Tuning a nanobody against holo-[acyl-carrier-protein] synthase

The target is holo-[acyl-carrier-protein] synthase from a Nitrospirota bacterium, an enzyme that attaches the phosphopantetheine arm to acyl carrier protein.

Target sequence: MILGVGVDIVSNQRIEEAVQTFDAFLERIYTKDEIAYCYKRAKPYPSLAARFAAKEAMIKAIPSCEAIPMTEIEVVVEDNGQPSIQPGKTLKEELDKAGATAVHLSISHEKSYSVAYIVIEKTG

The binder is a 125-residue nanobody, numbered sequentially rather than by an antibody scheme.

Starting sequence: QVQLQESGGGLVQAGGSLRLSCAASGRTFSRLTMGWFRKAPGKEREFVAAITGFGGFTYYADSVKGRFAFSRDNAKNTVYLQMNSLKPEDTAVYYCVAEDSSYGPAYRESDYDYWGQGTQVTVSS

Co-folded model of the target and the binder:
Amino acid sequence: MILGVGVDIVSNQRIEEAVQTFDAFLERIYTKDEIAYCYKRAKPYPSLAARFAAKEAMIKAIPSCEAIPMTEIEVVVEDNGQPSIQPGKTLKEELDKAGATAVHLSISHEKSYSVAYIVIEKTG
Amino acid sequence: QVQLQESGGGLVQAGGSLRLSCAASGRTFSRLTMGWFRKAPGKEREFVAAITGFGGFTYYADSVKGRFAFSRDNAKNTVYLQMNSLKPEDTAVYYCVAEDSSYGPAYRESDYDYWGQGTQVTVSS
């Protein structure tokens, strides 16, 4: 059973502008591991925007998580290259309260925009 | 979807202060970037100030930096623009604005999806 779905589209350029304009933007939004992953690329902003979109999509899929810090919604990349959500402690507690048994993430991006899609499942 | 209602405009003497309020209706207030533009007679509309949804980052046009302070009260779905040390050049119609995205600085009129009706601020010498 689907508990919720969320989708978000983020401008790569506007993420770049936020990084350049706001002190501590990276540290407030992303984990250290997410920052490290994105900055291994020649152009980090599509990867940063995709992760921002994933965090937004997660909140849209389960609105009770709106107050959860963005760093709790961590995007990790599996050995096969697939992205997934690794929830922080507080997010995991909220997912357990909602009865969530799986969180599915898909990411796509191009030159100007990044998009993320979240599906949350409940067994039953 | 989002409706914006400004209040707090009026007539004030130069050097004085005024606080504008903007109440928003909508389900995602805490995620909206909220801002203010102004339109003076004979001039194009210009960016004044904004506050992001995520992180609450405030930013200002150079002409108002240090004199204006932007704040938001998510419990009341309201943002405030405290305007101090007002000058005759600050005379304008002030528009509350919002966009659905909560990230990145937004300086252009086209960045904002929702616009209020405007409230007049007049600063006399």

The target's site is largely helical, with hydrophobic residues (Ile15, Phe25, Phe52, Ile59) among charged ones (Arg14, Glu17, Arg28, Glu56, Lys60). A strand contributes Val10 and Ser11, and a loop contributes Phe22. Every structure here is a computed model, and every binding outcome is a prediction drawn from such models.

Each variant is made from the running best, initially the starting design. Substitutions are always in the binder, and the residues they contact are the target's.

1. Q: Thr52 in CDR2 rests on Phe22, and Ala106 in CDR3 grazes Arg14. Is isoleucine in place of Thr52, with glycine in place of Ala106, deleterious to binding? A: No, it is predicted to be about neutral, and the starting design stays. Both new residues keep their predecessors' contacts, although the binder's Tyr103 loses a backbone hydrogen bond to Arg14.

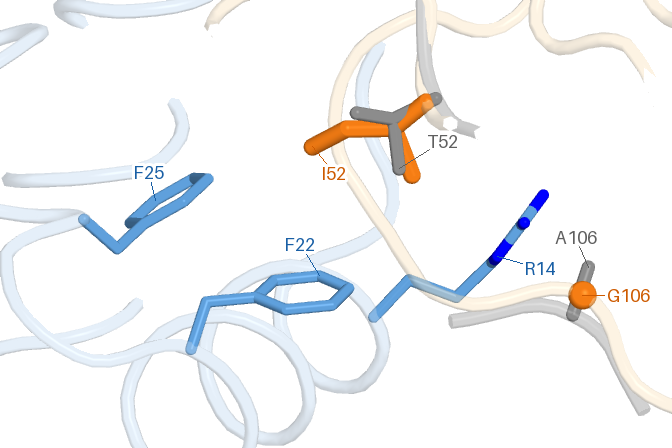
Isoleucine at 52 and glycine at 106 with target Arg14, Phe22 and Phe25; in close-ups, old side chains are gray, new ones orange and target residues blue. The close-ups each come from a single predicted structure, whose polar contacts are dashed; the discussion ignores those that don't recur across predictions.

2. Q: Tyr103 in CDR3 lies against Val10, Arg14, Ile15 and Phe52, and hydrogen-bonds to Ser11 and Arg14. Is binding gained or reduced with serine in place of Tyr103? A: Gained, by prediction, and this becomes the running best. Ser103 touches Val10 and pairs backbone to backbone with Ser11. The binder shifts, bringing its Phe47 onto Phe22 and its Phe57 onto Ile29. Shedding the ring probably lets the loop settle against the target's strand.

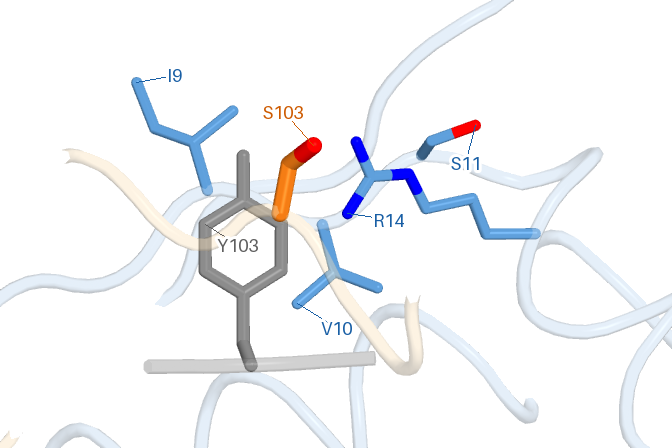
Serine at 103 with target Val10, Ser11 and Arg14, the old binder laid onto the new pose.

3. Q: In CDR2, Phe57 contacts Phe25, Arg28 and Ile29, while Tyr59 leans on Phe22. Would leucine in place of Phe57, with arginine in place of Tyr59, make a better or a worse binder? A: A far worse one in the prediction, with no reliable placement on the target. This largely hydrophobic patch may need aromatic partners, though neither substitution can be blamed individually.

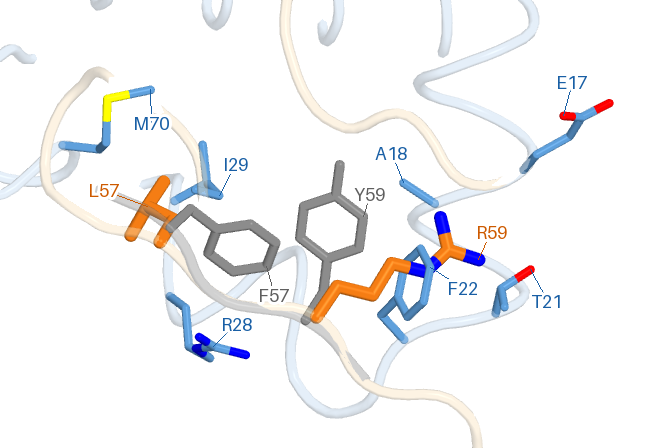
Leucine at 57 and arginine at 59 with target Phe22, Arg28 and Ile29, laid onto the earlier pose.

4. Q: Ser103 touches Val10 and bonds to Ser11, and the backbone of neighbouring Gly104 bonds to Arg14. With phenylalanine in place of Ser103 and glutamate in place of Gly104, can the variant out-bind the running best? A: No, it is predicted to fall far short, and its position is uncertain. Two bulky additions plausibly crowd a stretch that approaches the target through its backbone.

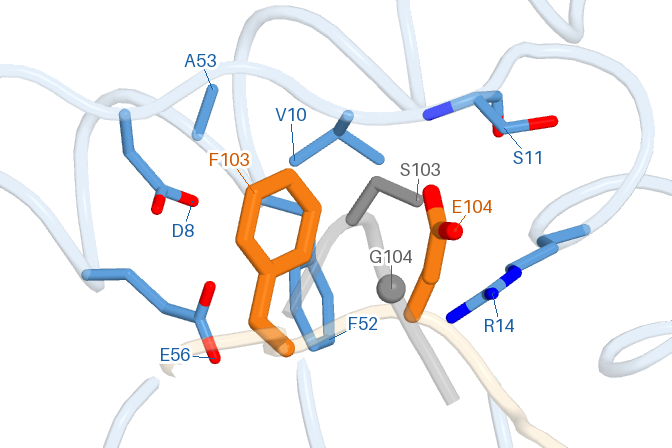
Phenylalanine at 103 and glutamate at 104 with target Val10, Ser11 and Arg14, laid onto the earlier pose.

5. Q: Thr52 now only brushes Glu56, while Ser103 sits against Val10 and Ser11. True or false: with isoleucine in place of each, the binder no longer binds as well as the running best. A: True, it is expected to bind less well. Ile52 reaches Phe22, and Ile103 trades the strand contacts for Arg14, Ile15 and Phe52 as the binder shifts. Ile52 appeared in a neutral pair earlier, so suspicion leans toward Ile103, without proof.

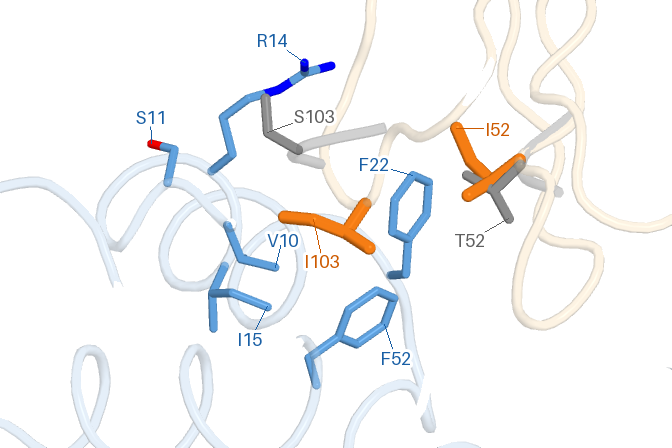
Isoleucines at 52 and 103 with target Ile15, Phe22 and Phe52, the old binder laid onto the new pose.

6. Q: In CDR3, Glu99 forms a salt bridge with Arg14, and Tyr107 hydrogen-bonds to Glu17 and touches Phe22. Is aspartate in place of Glu99, with arginine in place of Tyr107, deleterious? A: No, the prediction is roughly neutral, and neither is kept. Asp99 has no lasting partner and Arg107 just grazes Thr21. The binder shifts, however, and its Arg31 gains a salt bridge with Glu56, which may help offset the losses.

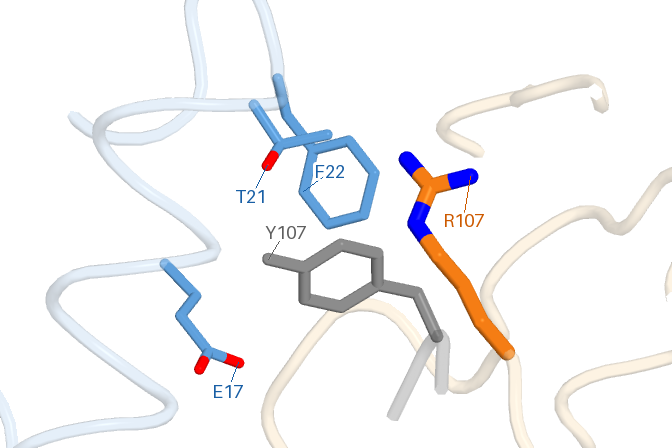
Arginine at 107 with target Glu17, Thr21 and Phe22.

7. Q: Tyr59 rests on Phe22, and Gly104 bonds to Arg14. Is binding gained or reduced with glutamate in place of Tyr59 and tyrosine in place of Gly104? A: Greatly reduced, according to the model, which finds no dependable pose. A charge facing a hydrophobic ring could be responsible, as could bulk where there was no side chain.

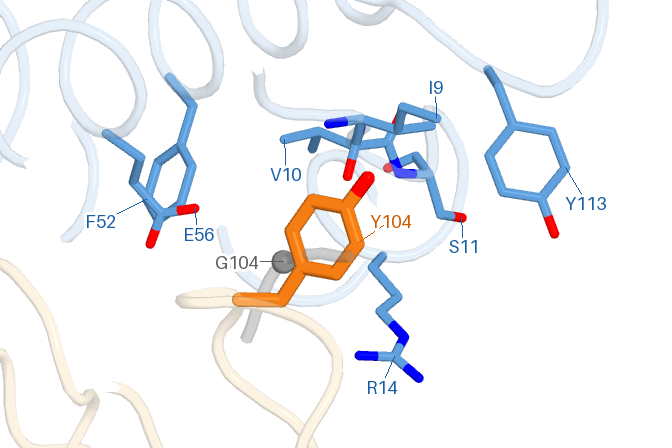
Tyrosine at 104 with target Val10, Arg14 and Phe52, laid onto the earlier pose.

8. Q: Phe54 in CDR2 lies against Glu56, Ile59 and Lys60. Does tyrosine in place of Phe54 make a better or a worse binder? A: A better one, as predicted, and it becomes the running best. Tyr54 touches the same residues, so the contacts do not explain the gain. A ring with a polar tip may simply suit these partly charged surroundings.

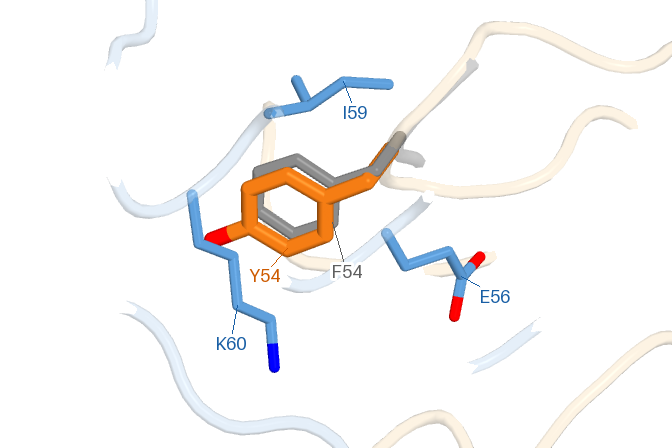
Tyrosine at 54 with target Glu56, Ile59 and Lys60.

9. Q: Ala106 makes only glancing contact with Arg14. Can the variant with valine in place of Ala106 out-bind the running best? A: No, its predicted binding falls far short, with no trustworthy pose. Glycine was tolerated here as part of a pair, so the loop may accept small residues but be distorted by a branched one.

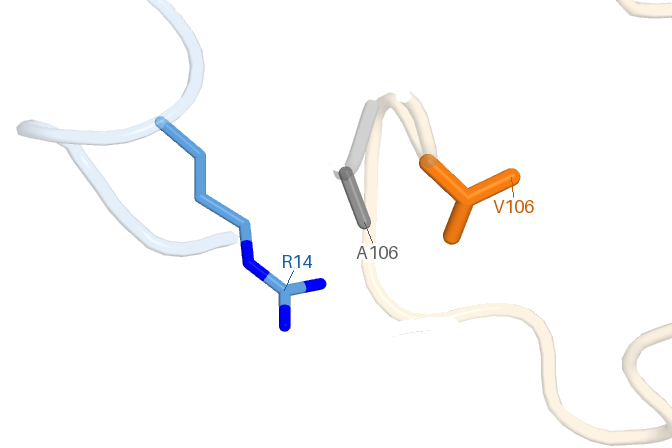
Valine at 106 with target Arg14.

10. Q: Tyr54 covers Glu56, Ile59 and Lys60, and Gly104 bonds to Arg14. True or false: with serine in place of Tyr54 and glutamine in place of Gly104, the binder no longer matches the running best. A: True, it is predicted to bind far less well. Ser54 hydrogen-bonds to Glu56 but gives up the ring's packing. Gln104 keeps the Arg14 bond and adds Val10 and Ser11, yet the binder's Thr58 and Lys65 lose their links to Arg28 and Asp23. The new contacts apparently cannot repay those losses.

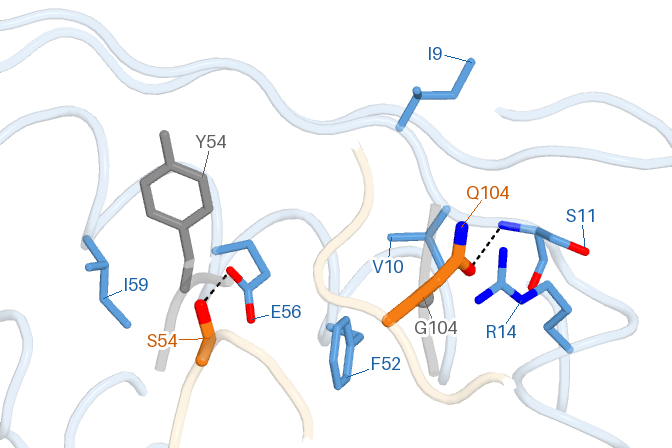
Serine at 54 and glutamine at 104 with target Ser11, Arg14, Glu56 and Ile59.

11. Q: Pro105 in CDR3 nestles against Ala18, Phe25 and Phe52. Is leucine in place of Pro105 deleterious? A: Yes, severely so in the prediction. Leu105 reaches Arg14, Ile15, Phe25 and Phe52, but the binder shifts. Its Phe57 leaves Phe25 and Arg28, and its Asp62 approaches the like-charged Asp23. Proline's compact, rigid ring probably fills this pocket without displacing the rest of the interface.

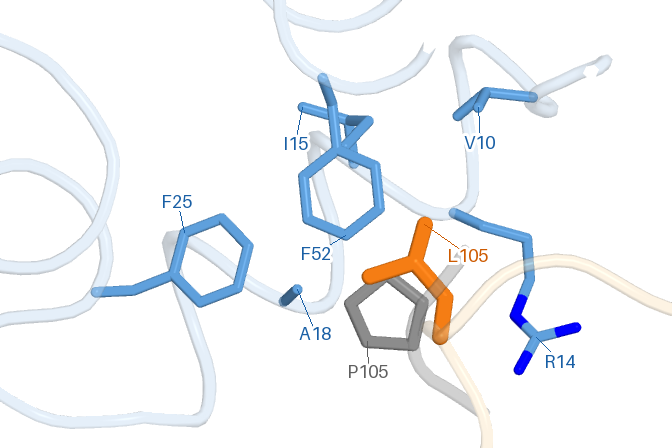
Leucine at 105 with target Ile15, Ala18, Phe25 and Phe52.

12. Q: Gly104 meets Arg14 through its backbone. Is binding gained or reduced with arginine in place of Gly104, and nothing else changed? A: Sharply reduced, by prediction, and no convincing pose emerges. This isolates position 104. Charge repulsion may contribute, but the earlier variants with acidic and uncharged residues here also fared badly, suggesting limited room or a backbone shape that needs glycine.

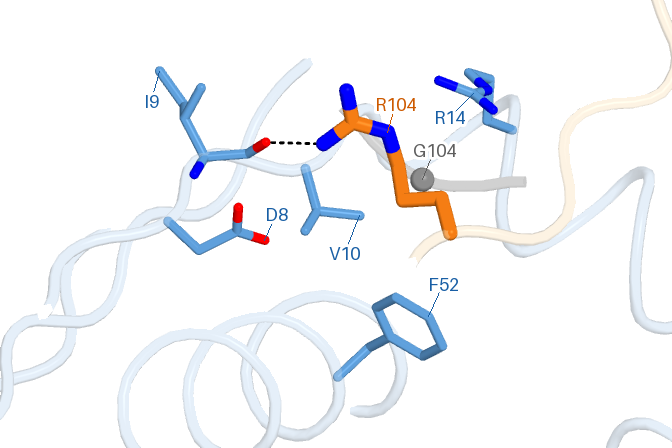
Arginine at 104 with target Val10, Arg14 and Phe52.

13. Q: Arg108 in CDR3 forms a salt bridge with Glu17. Would serine in place of Arg108 give a better or a worse binder? A: A worse one, the model predicts. Short, uncharged Ser108 finds no stable partner. The missing charge pair is the likeliest cause, and a new contact between the binder's Tyr107 and Thr21 does not appear to compensate.

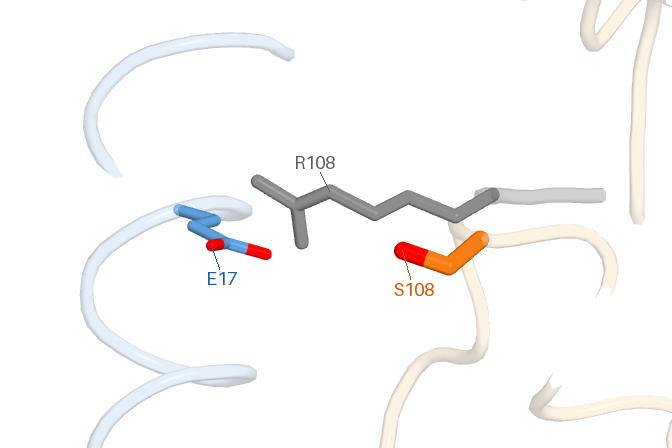
Serine at 108 with target Glu17.

14. Q: Thr33 in CDR1 has no consistent contact with the target. Can the variant with serine in place of Thr33 out-bind the running best? A: Yes, it is predicted to, and it takes over. Ser33 has no steady partner either, but the binder's Tyr54 and Gly55 gain backbone hydrogen bonds to Glu56, and Pro105 reaches Ile15. The effect is presumably indirect, with the missing methyl group letting nearby loops adjust.

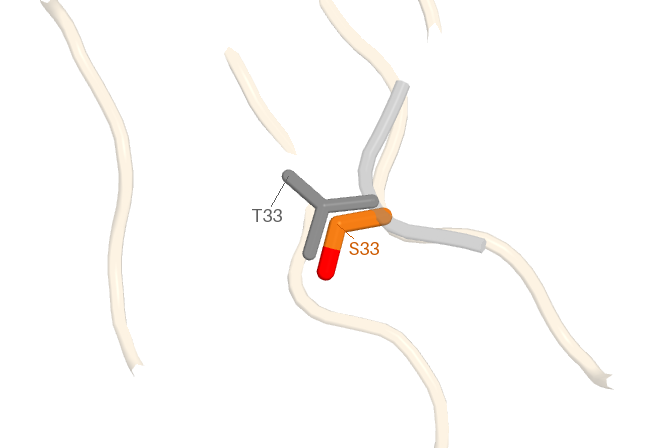
Serine at 33, with no target residue close enough to draw.

15. Q: Ser103 pairs with the backbone of Ser11. True or false: with valine in place of Ser103, the binder no longer binds as well as the running best. A: True, predicted binding is far weaker. The binder adopts a different pose, with Val103 against Ile15, Phe25 and Phe52. Like tyrosine and isoleucine before it, valine seems drawn toward the hydrophobic pocket that Pro105 otherwise fills.

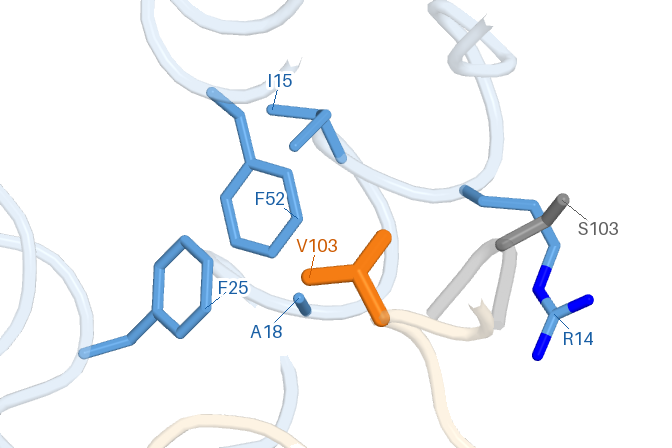
Valine at 103 with target Ile15, Phe25 and Phe52, the old binder laid onto the new pose.

16. Q: Ser102 in CDR3 lightly brushes Ile9. Is lysine in place of Ser102 deleterious? A: Yes, the predicted damage is large. Lys102 gains a backbone hydrogen bond to Arg14, but the binder's Pro105 leaves Ala18, and its Tyr54 and Asn74 lose bonds to Glu56 and Glu66. The long, charged side chain may unsettle the loop and its neighbours.

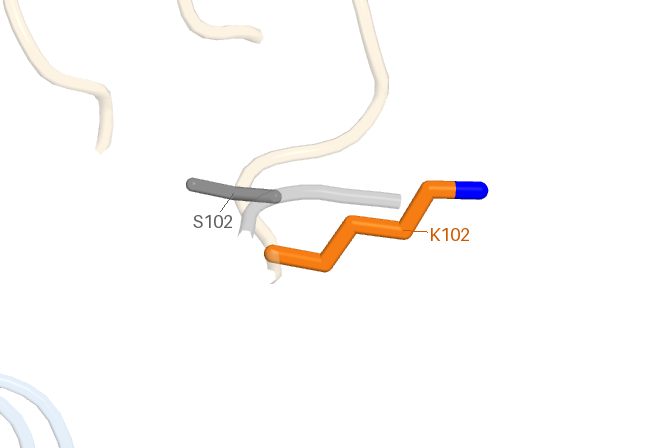
Lysine at 102, with no target residue close enough to draw.

17. Q: Tyr59 lies on Phe22, and Arg108 pairs with Glu17. Is binding gained or reduced with tryptophan in place of Tyr59 and lysine in place of Arg108? A: Gained, in the prediction, and both enter the running best. Trp59 spans Phe22 and Phe25, while Lys108 preserves the salt bridge. Pro105 adds Arg14, though the backbone bonds from Tyr54 and Gly55 to Glu56 disappear. Broader aromatic packing is a plausible explanation, but neither substitution is tested alone.

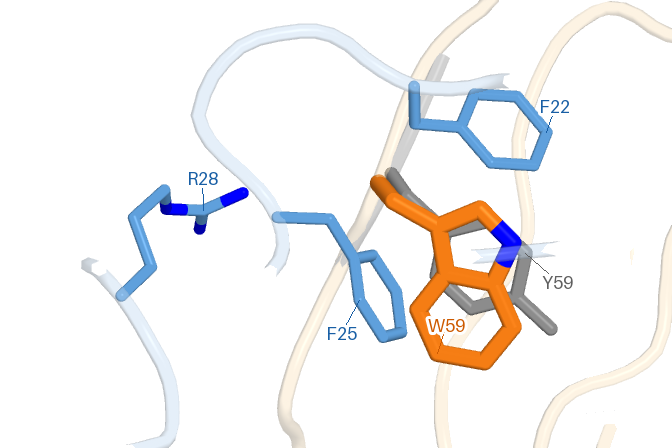
Tryptophan at 59 with target Phe22, Phe25 and Arg28.

18. Q: Ser102 grazes Ile9 and Arg14, and Gly104 bonds to Arg14. Does threonine in place of Ser102, with phenylalanine in place of Gly104, make a better or a worse binder? A: A far worse one is predicted, so neither is kept. Thr102 only skims Glu56, while Phe104 occupies the pocket of Arg14, Ile15, Ala18, Phe25 and Phe52. Ser103 loses its Ser11 bond, and Pro105 loses Arg14 and Ile15. The ring probably competes with proline, although threonine may also contribute.

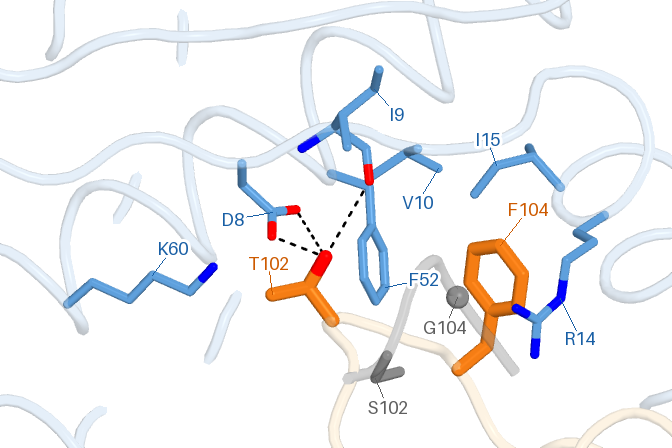
Threonine at 102 and phenylalanine at 104 with target Arg14, Ile15 and Phe52, the old binder laid onto the new pose.

The best design overall is variant 17, carrying Ser33, Tyr54, Trp59, Ser103 and Lys108. It is predicted to bind far better than the starting design, with a confidently modelled interface.

Final sequence: QVQLQESGGGLVQAGGSLRLSCAASGRTFSRLSMGWFRKAPGKEREFVAAITGYGGFTWYADSVKGRFAFSRDNAKNTVYLQMNSLKPEDTAVYYCVAEDSSSGPAYKESDYDYWGQGTQVTVSS

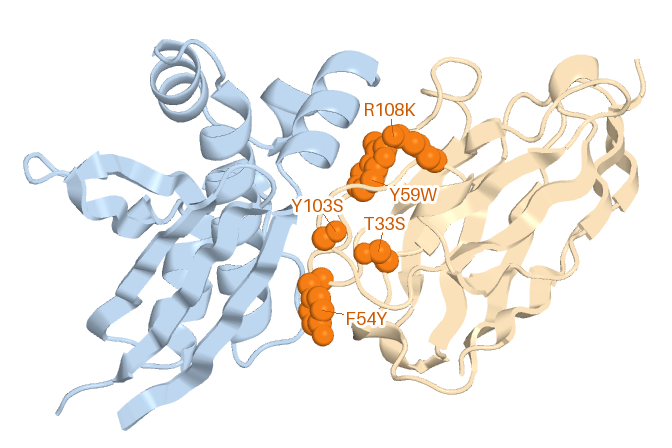
The final complex, with the target pale blue, the binder pale orange and side chains that differ from the start as orange spheres.

The predictions favor a compact CDR3 tip. Ser103 and Gly104 make backbone hydrogen bonds to the target's Ser11 and Arg14, leaving Pro105 to fill the pocket of Ile15, Ala18, Phe25 and Phe52. Small residues at binder positions 102 and 106 flank this tip, and serine at 33 appears to help indirectly.

They also favor aromatic side chains in and beside CDR2: Tyr54 against the target's Ile59 and Lys60, Phe57 against Phe25, Arg28, Ile29 and Met70, and Trp59 with framework Phe47 over Phe22. A positive charge at binder position 108 suits the target's Glu17. Glu99 and Asp111 pair with Arg14, and Tyr107 meets Glu17, Thr21 and Phe22, although positions 99 and 107 tolerated being changed together.

The models discourage hydrophobic residues at 103, any of the tested replacements for Gly104, extra bulk at 102, 105 or 106, and losing the charge at 108. Variants that remove a ring at 54, 57 or 59 also fare poorly, though always alongside another substitution. On this target, a residue's added contacts seem to help only when the rest of the interface stays seated.